# Replacements in a minibinder against a bacterial cupin domain

The target is a protein from Gammaproteobacteria that contains an (S)-ureidoglycine aminohydrolase cupin domain. The sequence used here may cover just one domain.

Target sequence: MIKIEKPDPKKLEEIKQWEVWEKEPCTFDHDQQKTESFYIIEGKASLSTDTGINVDISAGNLVTVESGQIVHWHVHETIKKHFRFYD

Starting minibinder, 94 residues: MSVEEEFRRLAEEARRLVAERRFREAARAYERAYDLLREYFSDPTKYFDVFDYLDYAERAREAIRRGEYEEAERLAEKYRGQVRYVINAIEAKV

The two are predicted to dock like this:
């Protein structure tokens, strides 16, 4: 499951404390071993899974990816995101 | 000995040394982190995050070797989050 939402201002305040990751345009697969939430600061990407999920993400999106799936990333414009993992 | 603990220490050391502008020492920390990961991981198609870090470490060392210190600083800042993804990959392999 991949969930996309827009965080309210209080949640965004928390998110800004999370670690930051960035990546230039590319295509890669990520084996989602842990549930992850990430907030797109800038950039654009498409995510897909073998279960038929296909979504576009961009600045302002808070994305949660449940563990146990392979996520196919296509980064269209350099992504900069806050992220955290859940055990 | 834990590969995760050693990698975490080396990666933190490399970033700290860059921030302190101790570039020769930073290059050595990147080299040790690189060698550790290369010994432990062999398949780049399965471990994107690890091989993304390896590429970063090589570029940081090359920038330092060429005296491009602002580039080394930029790379360290840019890749600050990659350490967590590598740690997750180490944990998943174990």
């Amino acid at each position: 499951m991949i969930k996309i939402e827009k965080p309210d201002p209080k949640k965004l305040e928390e998110i800004k404390q999370w670690e930051v990751w960035e990546k230039e345009p590319c295509t890669f697969d990520h084996d989602q071993q842990k549930t992850e939430s990430f907030y797109i600061i800038e950039g654009k990407a498409s995510l897909s899974t073998d279960t038929g999920i296909n979504v576009d993400i961009s600045a302002g999106n808070l994305v949660t990816v449940e563990s146990g799936q392979i996520v196919h990333w296509h980064v269209h414009e350099t992504i900069k995101k806050h992220f955290r993992f859940y055990d | 000995m834990s590969v995760e603990e050693e990698f975490r220490r080396l990666a933190e050391e490399a970033r700290r040394l860059v921030a302190e502008r101790r570039f020769r020492e930073a290059a050595r920390a990147y080299e040790r982190a690189y060698d550790l990961l290369r010994e432990y991981f062999s398949d780049p198609t399965k471990y994107f995050d690890v091989f993304d870090y390896l590429d970063y470490a090589e570029r940081a060392r090359e920038a330092i070797r060429r005296g491009e210190y602002e580039e080394a600083e930029r790379l360290a800042e840019k890749y600050r989050g990659q350490v967590r993804y590598v740690i997750n990959a180490i944990e998943a392999k174990v």

The site lies mostly on strands. It combines the target's aromatic W21, F28, H30, F83 and F85 with charged residues, including E22, K23, E36 and K81 on the strands and E19, E24 and K34 in loops. The binder meets it with helix 3, which carries F48 and D52, and helix 4, whose contacts run from K78 to A92.

All structures and binding changes here are computational predictions, with nothing measured at the bench. Each mutant is compared with the parent sequence, meaning the best design up to that point.

## Mutant 1: K78->N

After K78->N, the binder is predicted to hold the target far more loosely than the parent sequence does. On helix 4, K78 lies against target E22 and forms a salt bridge with target E24. Asparagine only grazes E22, probably because it is too short to span the two glutamates. K78 stays.

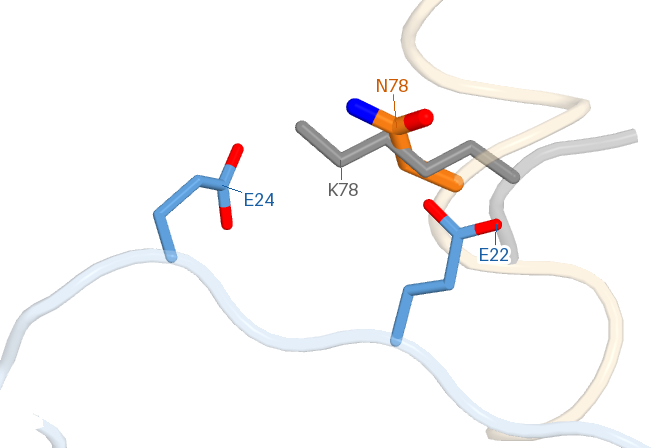
K78->N beside target E22 and E24, with the old side chain gray, the new one orange and target residues blue. Only one of the repeated predictions is pictured each time, with dashes for its possible hydrogen bonds; a bond that most other predictions lack is treated as absent in the text.

## Mutant 2: N88->V

Our calculations indicate that N88->V favors complex formation. Both side chains rest against target K34 and F85, and nearby on helix 4, binder R84 gains packing with target E19. A nonpolar valine plausibly suits the phenyl ring and the lysine's hydrocarbon stem better than an amide does. V88 enters the parent sequence.

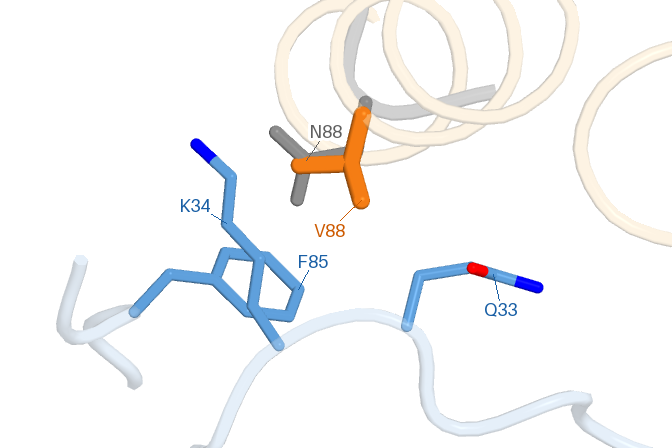
N88->V with target Q33, K34 and F85.

## Mutant 3: K78->Q

Introduced into the parent sequence, K78->Q produces essentially no change in predicted binding. Glutamine keeps the contact with target E22 and trades the salt bridge to target E24 for a hydrogen bond. As it is one methylene longer than asparagine, this suggests that reach matters more here than charge. The replacement is not adopted.

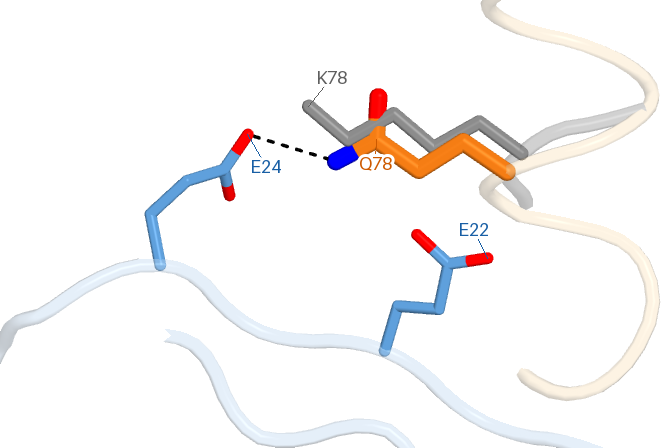
K78->Q with target E22 and E24.

## Mutant 4: K78->Y

The K78->Y replacement boosts predicted affinity. Tyrosine gives up the lysine's salt bridge but lies along target E22, K23 and E24 and hydrogen bonds to the E24 backbone. The broad ring and its polar tip may together outweigh the lost charge pair. Y78 is carried forward.

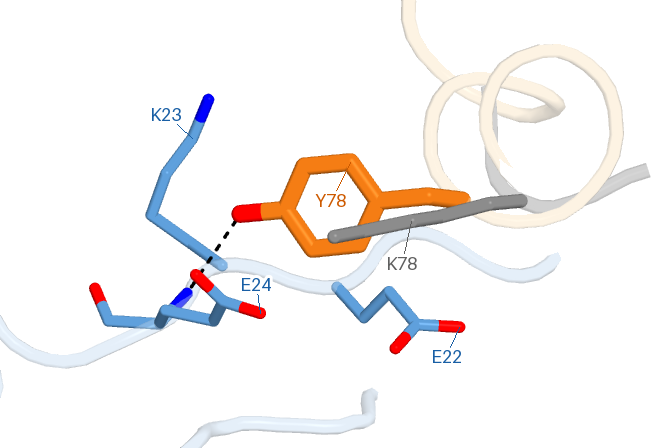
K78->Y with target E22, K23 and E24.

## Mutant 5: F48->Y and E91->K

Note on F48->Y with E91->K: the pair greatly weakens predicted affinity. In the parent sequence, F48 sits against target F28 and E91 pairs with target K34. The mutant cannot be placed reliably, so its contacts are unknown. The added hydroxyl may be hard to accommodate, or the new lysine may repel K34, but the effects cannot be separated. Both replacements are dropped.

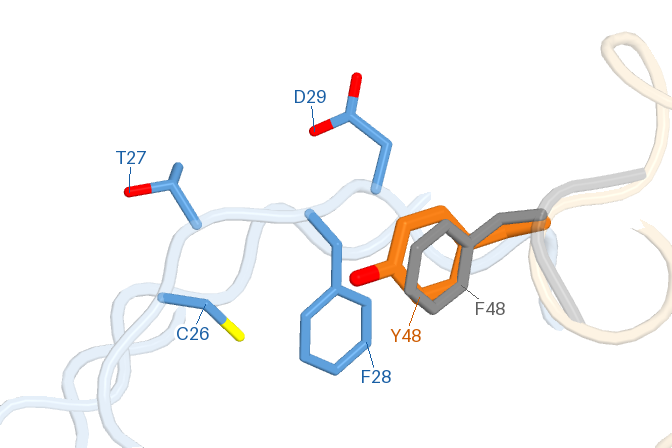
F48->Y, laid onto the parent's pose, with target C26, T27, F28 and D29.

## Mutant 6: Q82->M

Compared with the parent sequence, the binder carrying Q82->M shows about the same computed affinity. On helix 4, glutamine hydrogen bonds to target W21, whereas methionine leans against it. Tryptophan offers both a polar NH and a nonpolar face, so one interaction seems to substitute for the other. Q82 stays.

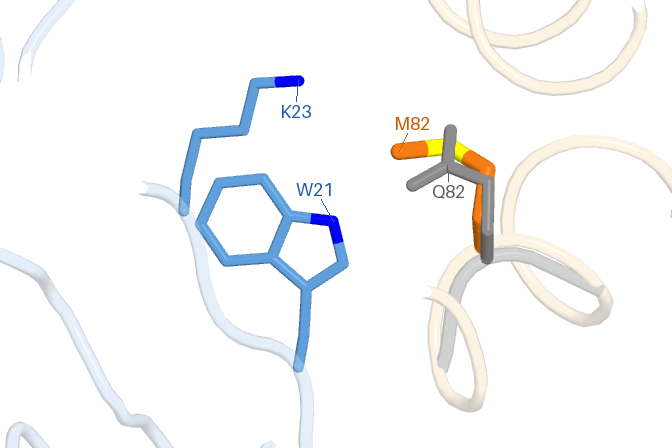
Q82->M with target W21 and K23.

## Mutant 7: D49->F and R84->D

After D49->F and R84->D, the binder is expected to grip the target more tightly than the parent sequence does. On helix 3, position 49 exchanges a hydrogen bond to target H30 for packing against target W21, F28 and H30. On helix 4, position 84 keeps its contact with target F83 but loses those with target F85 and E19, including the E19 salt bridge. Binder Y78 also stops packing against target K23.

The new aromatic contacts could explain the gain, although this mutant alone cannot assign the credit. Both replacements enter the parent sequence.

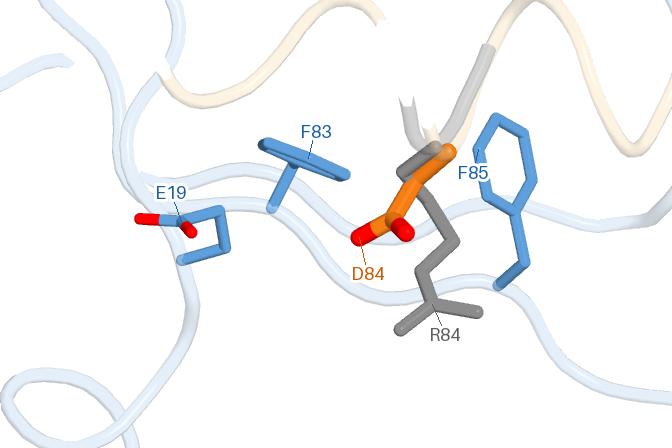
R84->D with target E19, F83 and F85.

## Mutant 8: Y78->K

Our calculations indicate that Y78->K is roughly neutral toward complex formation. Lysine keeps the contact with target E22 and restores the salt bridge to target E24 in place of the backbone hydrogen bond. Binder F48 gains contact with target K23, while binder R80 moves its salt bridge from target E22 to E19 and away from the like charge of target K80.

Tyrosine's earlier advantage therefore appears to depend on its surroundings, and these shifts may compensate for its removal. Y78 stays.

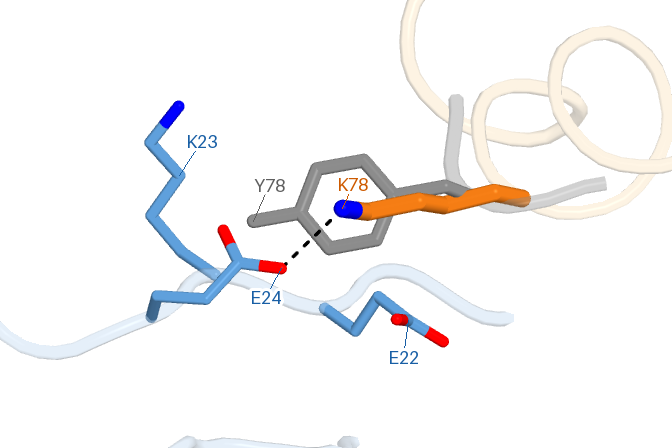
Y78->K with target E22, K23 and E24.

## Mutant 9: V88->P

Introduced into the parent sequence, V88->P produces a large loss in predicted binding. Valine rests against target K34 and F85, but the proline mutant has no dependable bound arrangement. Proline lacks the backbone NH needed for helical hydrogen bonding and probably distorts helix 4. V88 stays.

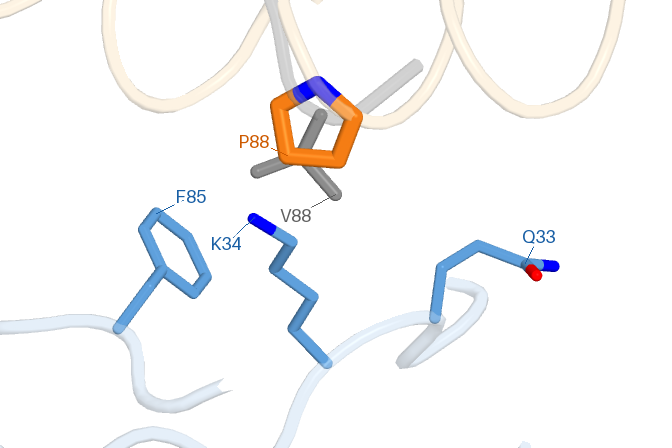
V88->P, laid onto the parent's pose, with target Q33, K34 and F85.

## Mutant 10: F49->Q

The F49->Q replacement compromises computed affinity. Where phenylalanine nestles against target W21, F28 and H30, glutamine only brushes them. With binder D84 unchanged, this supports a contribution from the ring itself, though it leaves open whether R84->D helps. F49 stays.

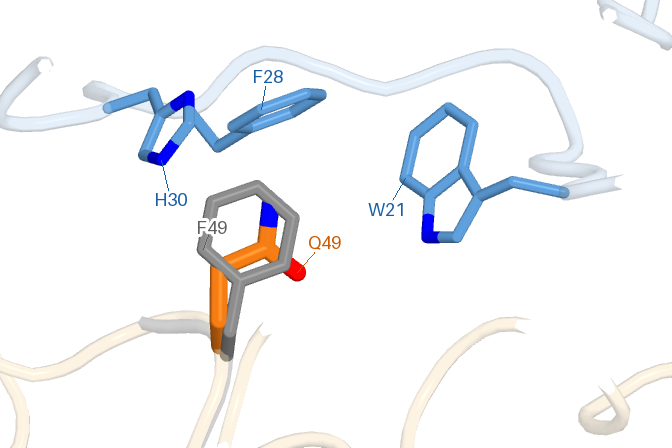
F49->Q with target W21, F28 and H30.

## Mutant 11: Y78->R

Note on Y78->R: it weakens predicted affinity. Arginine still lies against target E22 and E24 and forms salt bridges with both, but lacks tyrosine's backbone hydrogen bond. Binder R80 again switches from target E22 to E19 and leaves target K80.

Lysine loses the same hydrogen bond without penalty, so the contacts do not readily explain this result. Extra salt bridges on an exposed surface need not repay the cost of shedding water. Y78 stays.

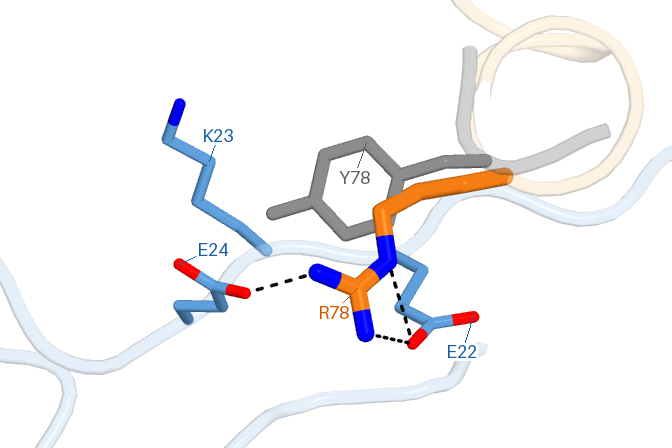
Y78->R with target E22, K23 and E24.

## Mutant 12: Q82->K and Y85->F

Compared with the parent sequence, the binder carrying Q82->K and Y85->F shows a large loss of predicted affinity, and it docks differently. Binder Y85, on helix 4, sits among target W21, H30, E36, F83 and F85 and hydrogen bonds to target E36 and K81. The phenylalanine replacing it makes neither bond and contacts target E19, W21 and F83. Binder K82 trades glutamine's hydrogen bond to target W21 for packing against it and a bond to the target E22 backbone.

The missing hydroxyl is a plausible cause, but the lysine may contribute too. Neither replacement is kept.

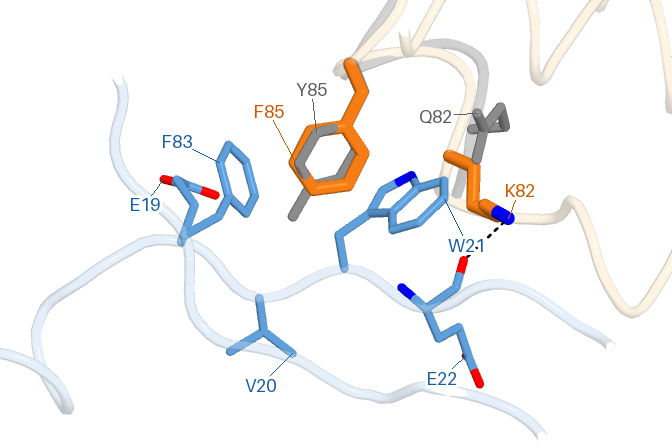
Y85->F and Q82->K, with the parent binder laid onto the new pose, beside target E19, V20, W21, E22 and F83.

## Mutant 13: D52->Y

After D52->Y, the modelled binder holds the target far more loosely than the parent sequence does. On helix 3, D52 forms a salt bridge with target K23, and no trustworthy placement emerges for the mutant. The lost charge, the added bulk or both could be responsible. D52 stays.

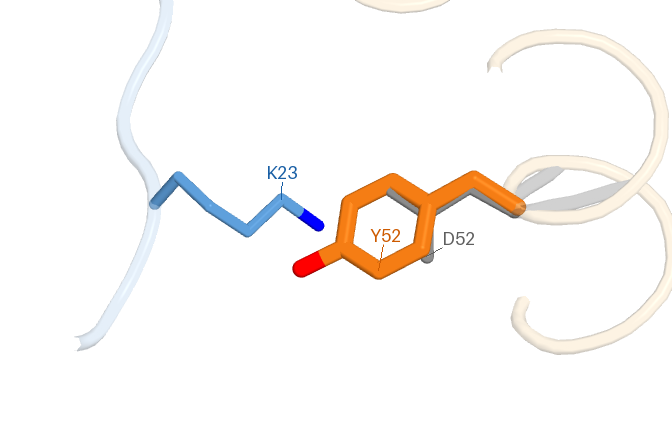
D52->Y, laid onto the parent's pose, with target K23.

## Mutant 14: Y85->R

Our calculations indicate that Y85->R strongly disfavors complex formation. The binder's position on the target becomes too uncertain to assign contacts. Arginine could in principle pair with target E36, but it would probably fit the aromatic surroundings less well than tyrosine and bring a positive charge near target K81. Y85 stays.

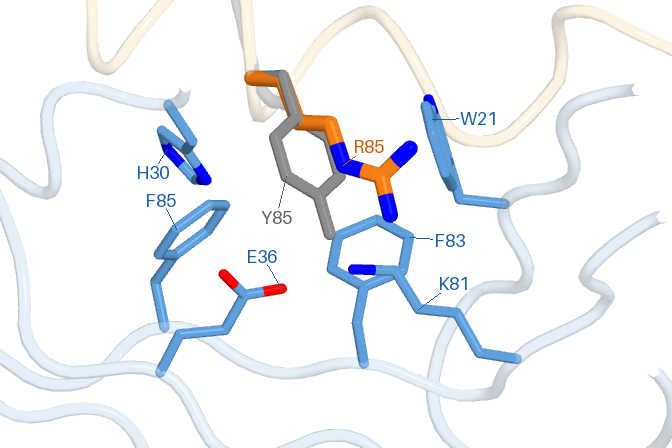
Y85->R, laid onto the parent's pose, with target W21, H30, E36, K81, F83 and F85.

## Mutant 15: F48->A

Introduced into the parent sequence, F48->A produces a steep loss in computed binding. The packing against target F28 disappears, leaving only a glancing contact with target D29. A methyl group is apparently too small to stand in for the ring on helix 3. F48 stays.

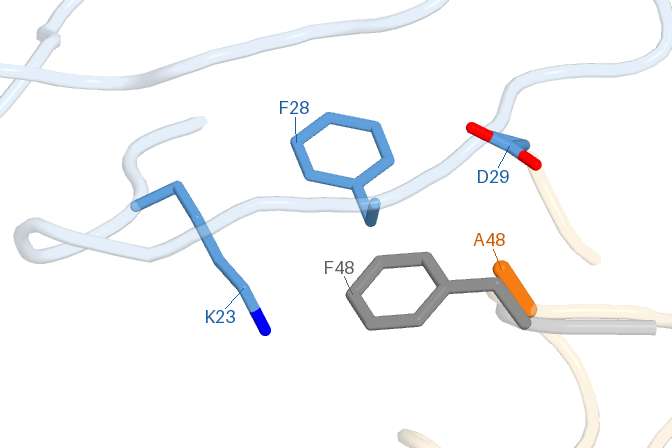
F48->A with target K23, F28 and D29.

## Mutant 16: Y79->A

The Y79->A replacement compromises predicted affinity. On helix 4, Y79 only skims target K23, and alanine makes no consistent contact. The larger changes are nearby: binder Y78 loses its packing and hydrogen bond with target E24, binder R80 leaves target V20, and binder D84 comes close to the like-charged target E19.

New contacts from binder F48 to target K23 and from binder R80 to target E19 do not appear to compensate. Y79 may help position its neighbors, and it stays.

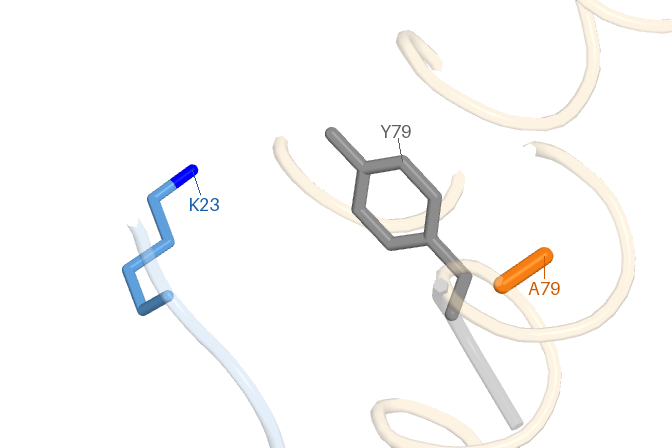
Y79->A with target K23.

## The resulting design

The best design is mutant 7, which carries D49->F, K78->Y, R84->D and N88->V. It is predicted to bind far better than the starting design, and its interface is modelled with confidence.

Final sequence: MSVEEEFRRLAEEARRLVAERRFREAARAYERAYDLLREYFSDPTKYFFVFDYLDYAERAREAIRRGEYEEAERLAEYYRGQVDYVIVAIEAKV

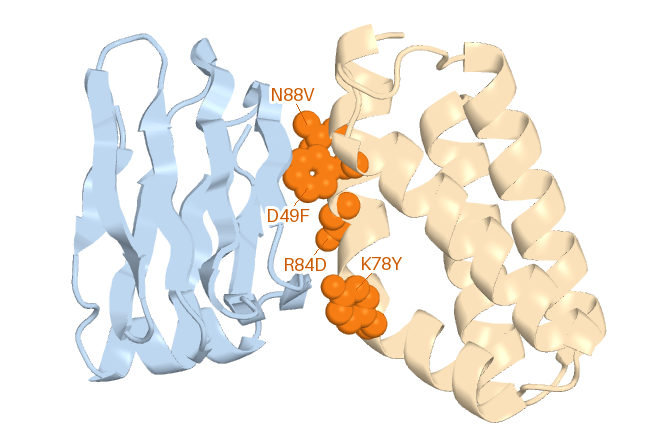
The whole final complex, with the target pale blue, the binder pale orange and side chains that differ from the start as orange spheres.

## What this target wants from a binder

The predictions favor aromatic side chains against the target's aromatic strands. On helix 3, phenylalanines at 48 and 49 together cover target F28, W21 and H30. On helix 4, tyrosine at 85 combines ring packing with hydrogen bonds to target E36 and K81.

Around this core, they favor aspartate at binder position 52 opposite target K23, a small nonpolar valine at 88 against target K34 and F85, and tyrosine at 79, perhaps as a support. Position 78 seems to need enough reach for target E22 and E24: tyrosine does at least as well as lysine, and glutamine matches lysine where tested. Position 82 accepts glutamine or methionine beside target W21. The separate contributions of binder D84 and E91 remain unresolved.

The predictions argue against proline at binder position 88, asparagine or arginine at 78, arginine at 85, tyrosine at 52, and removing the rings at 48, 49 or 79. At this site, additional salt bridges alone are a poor guide to predicted affinity.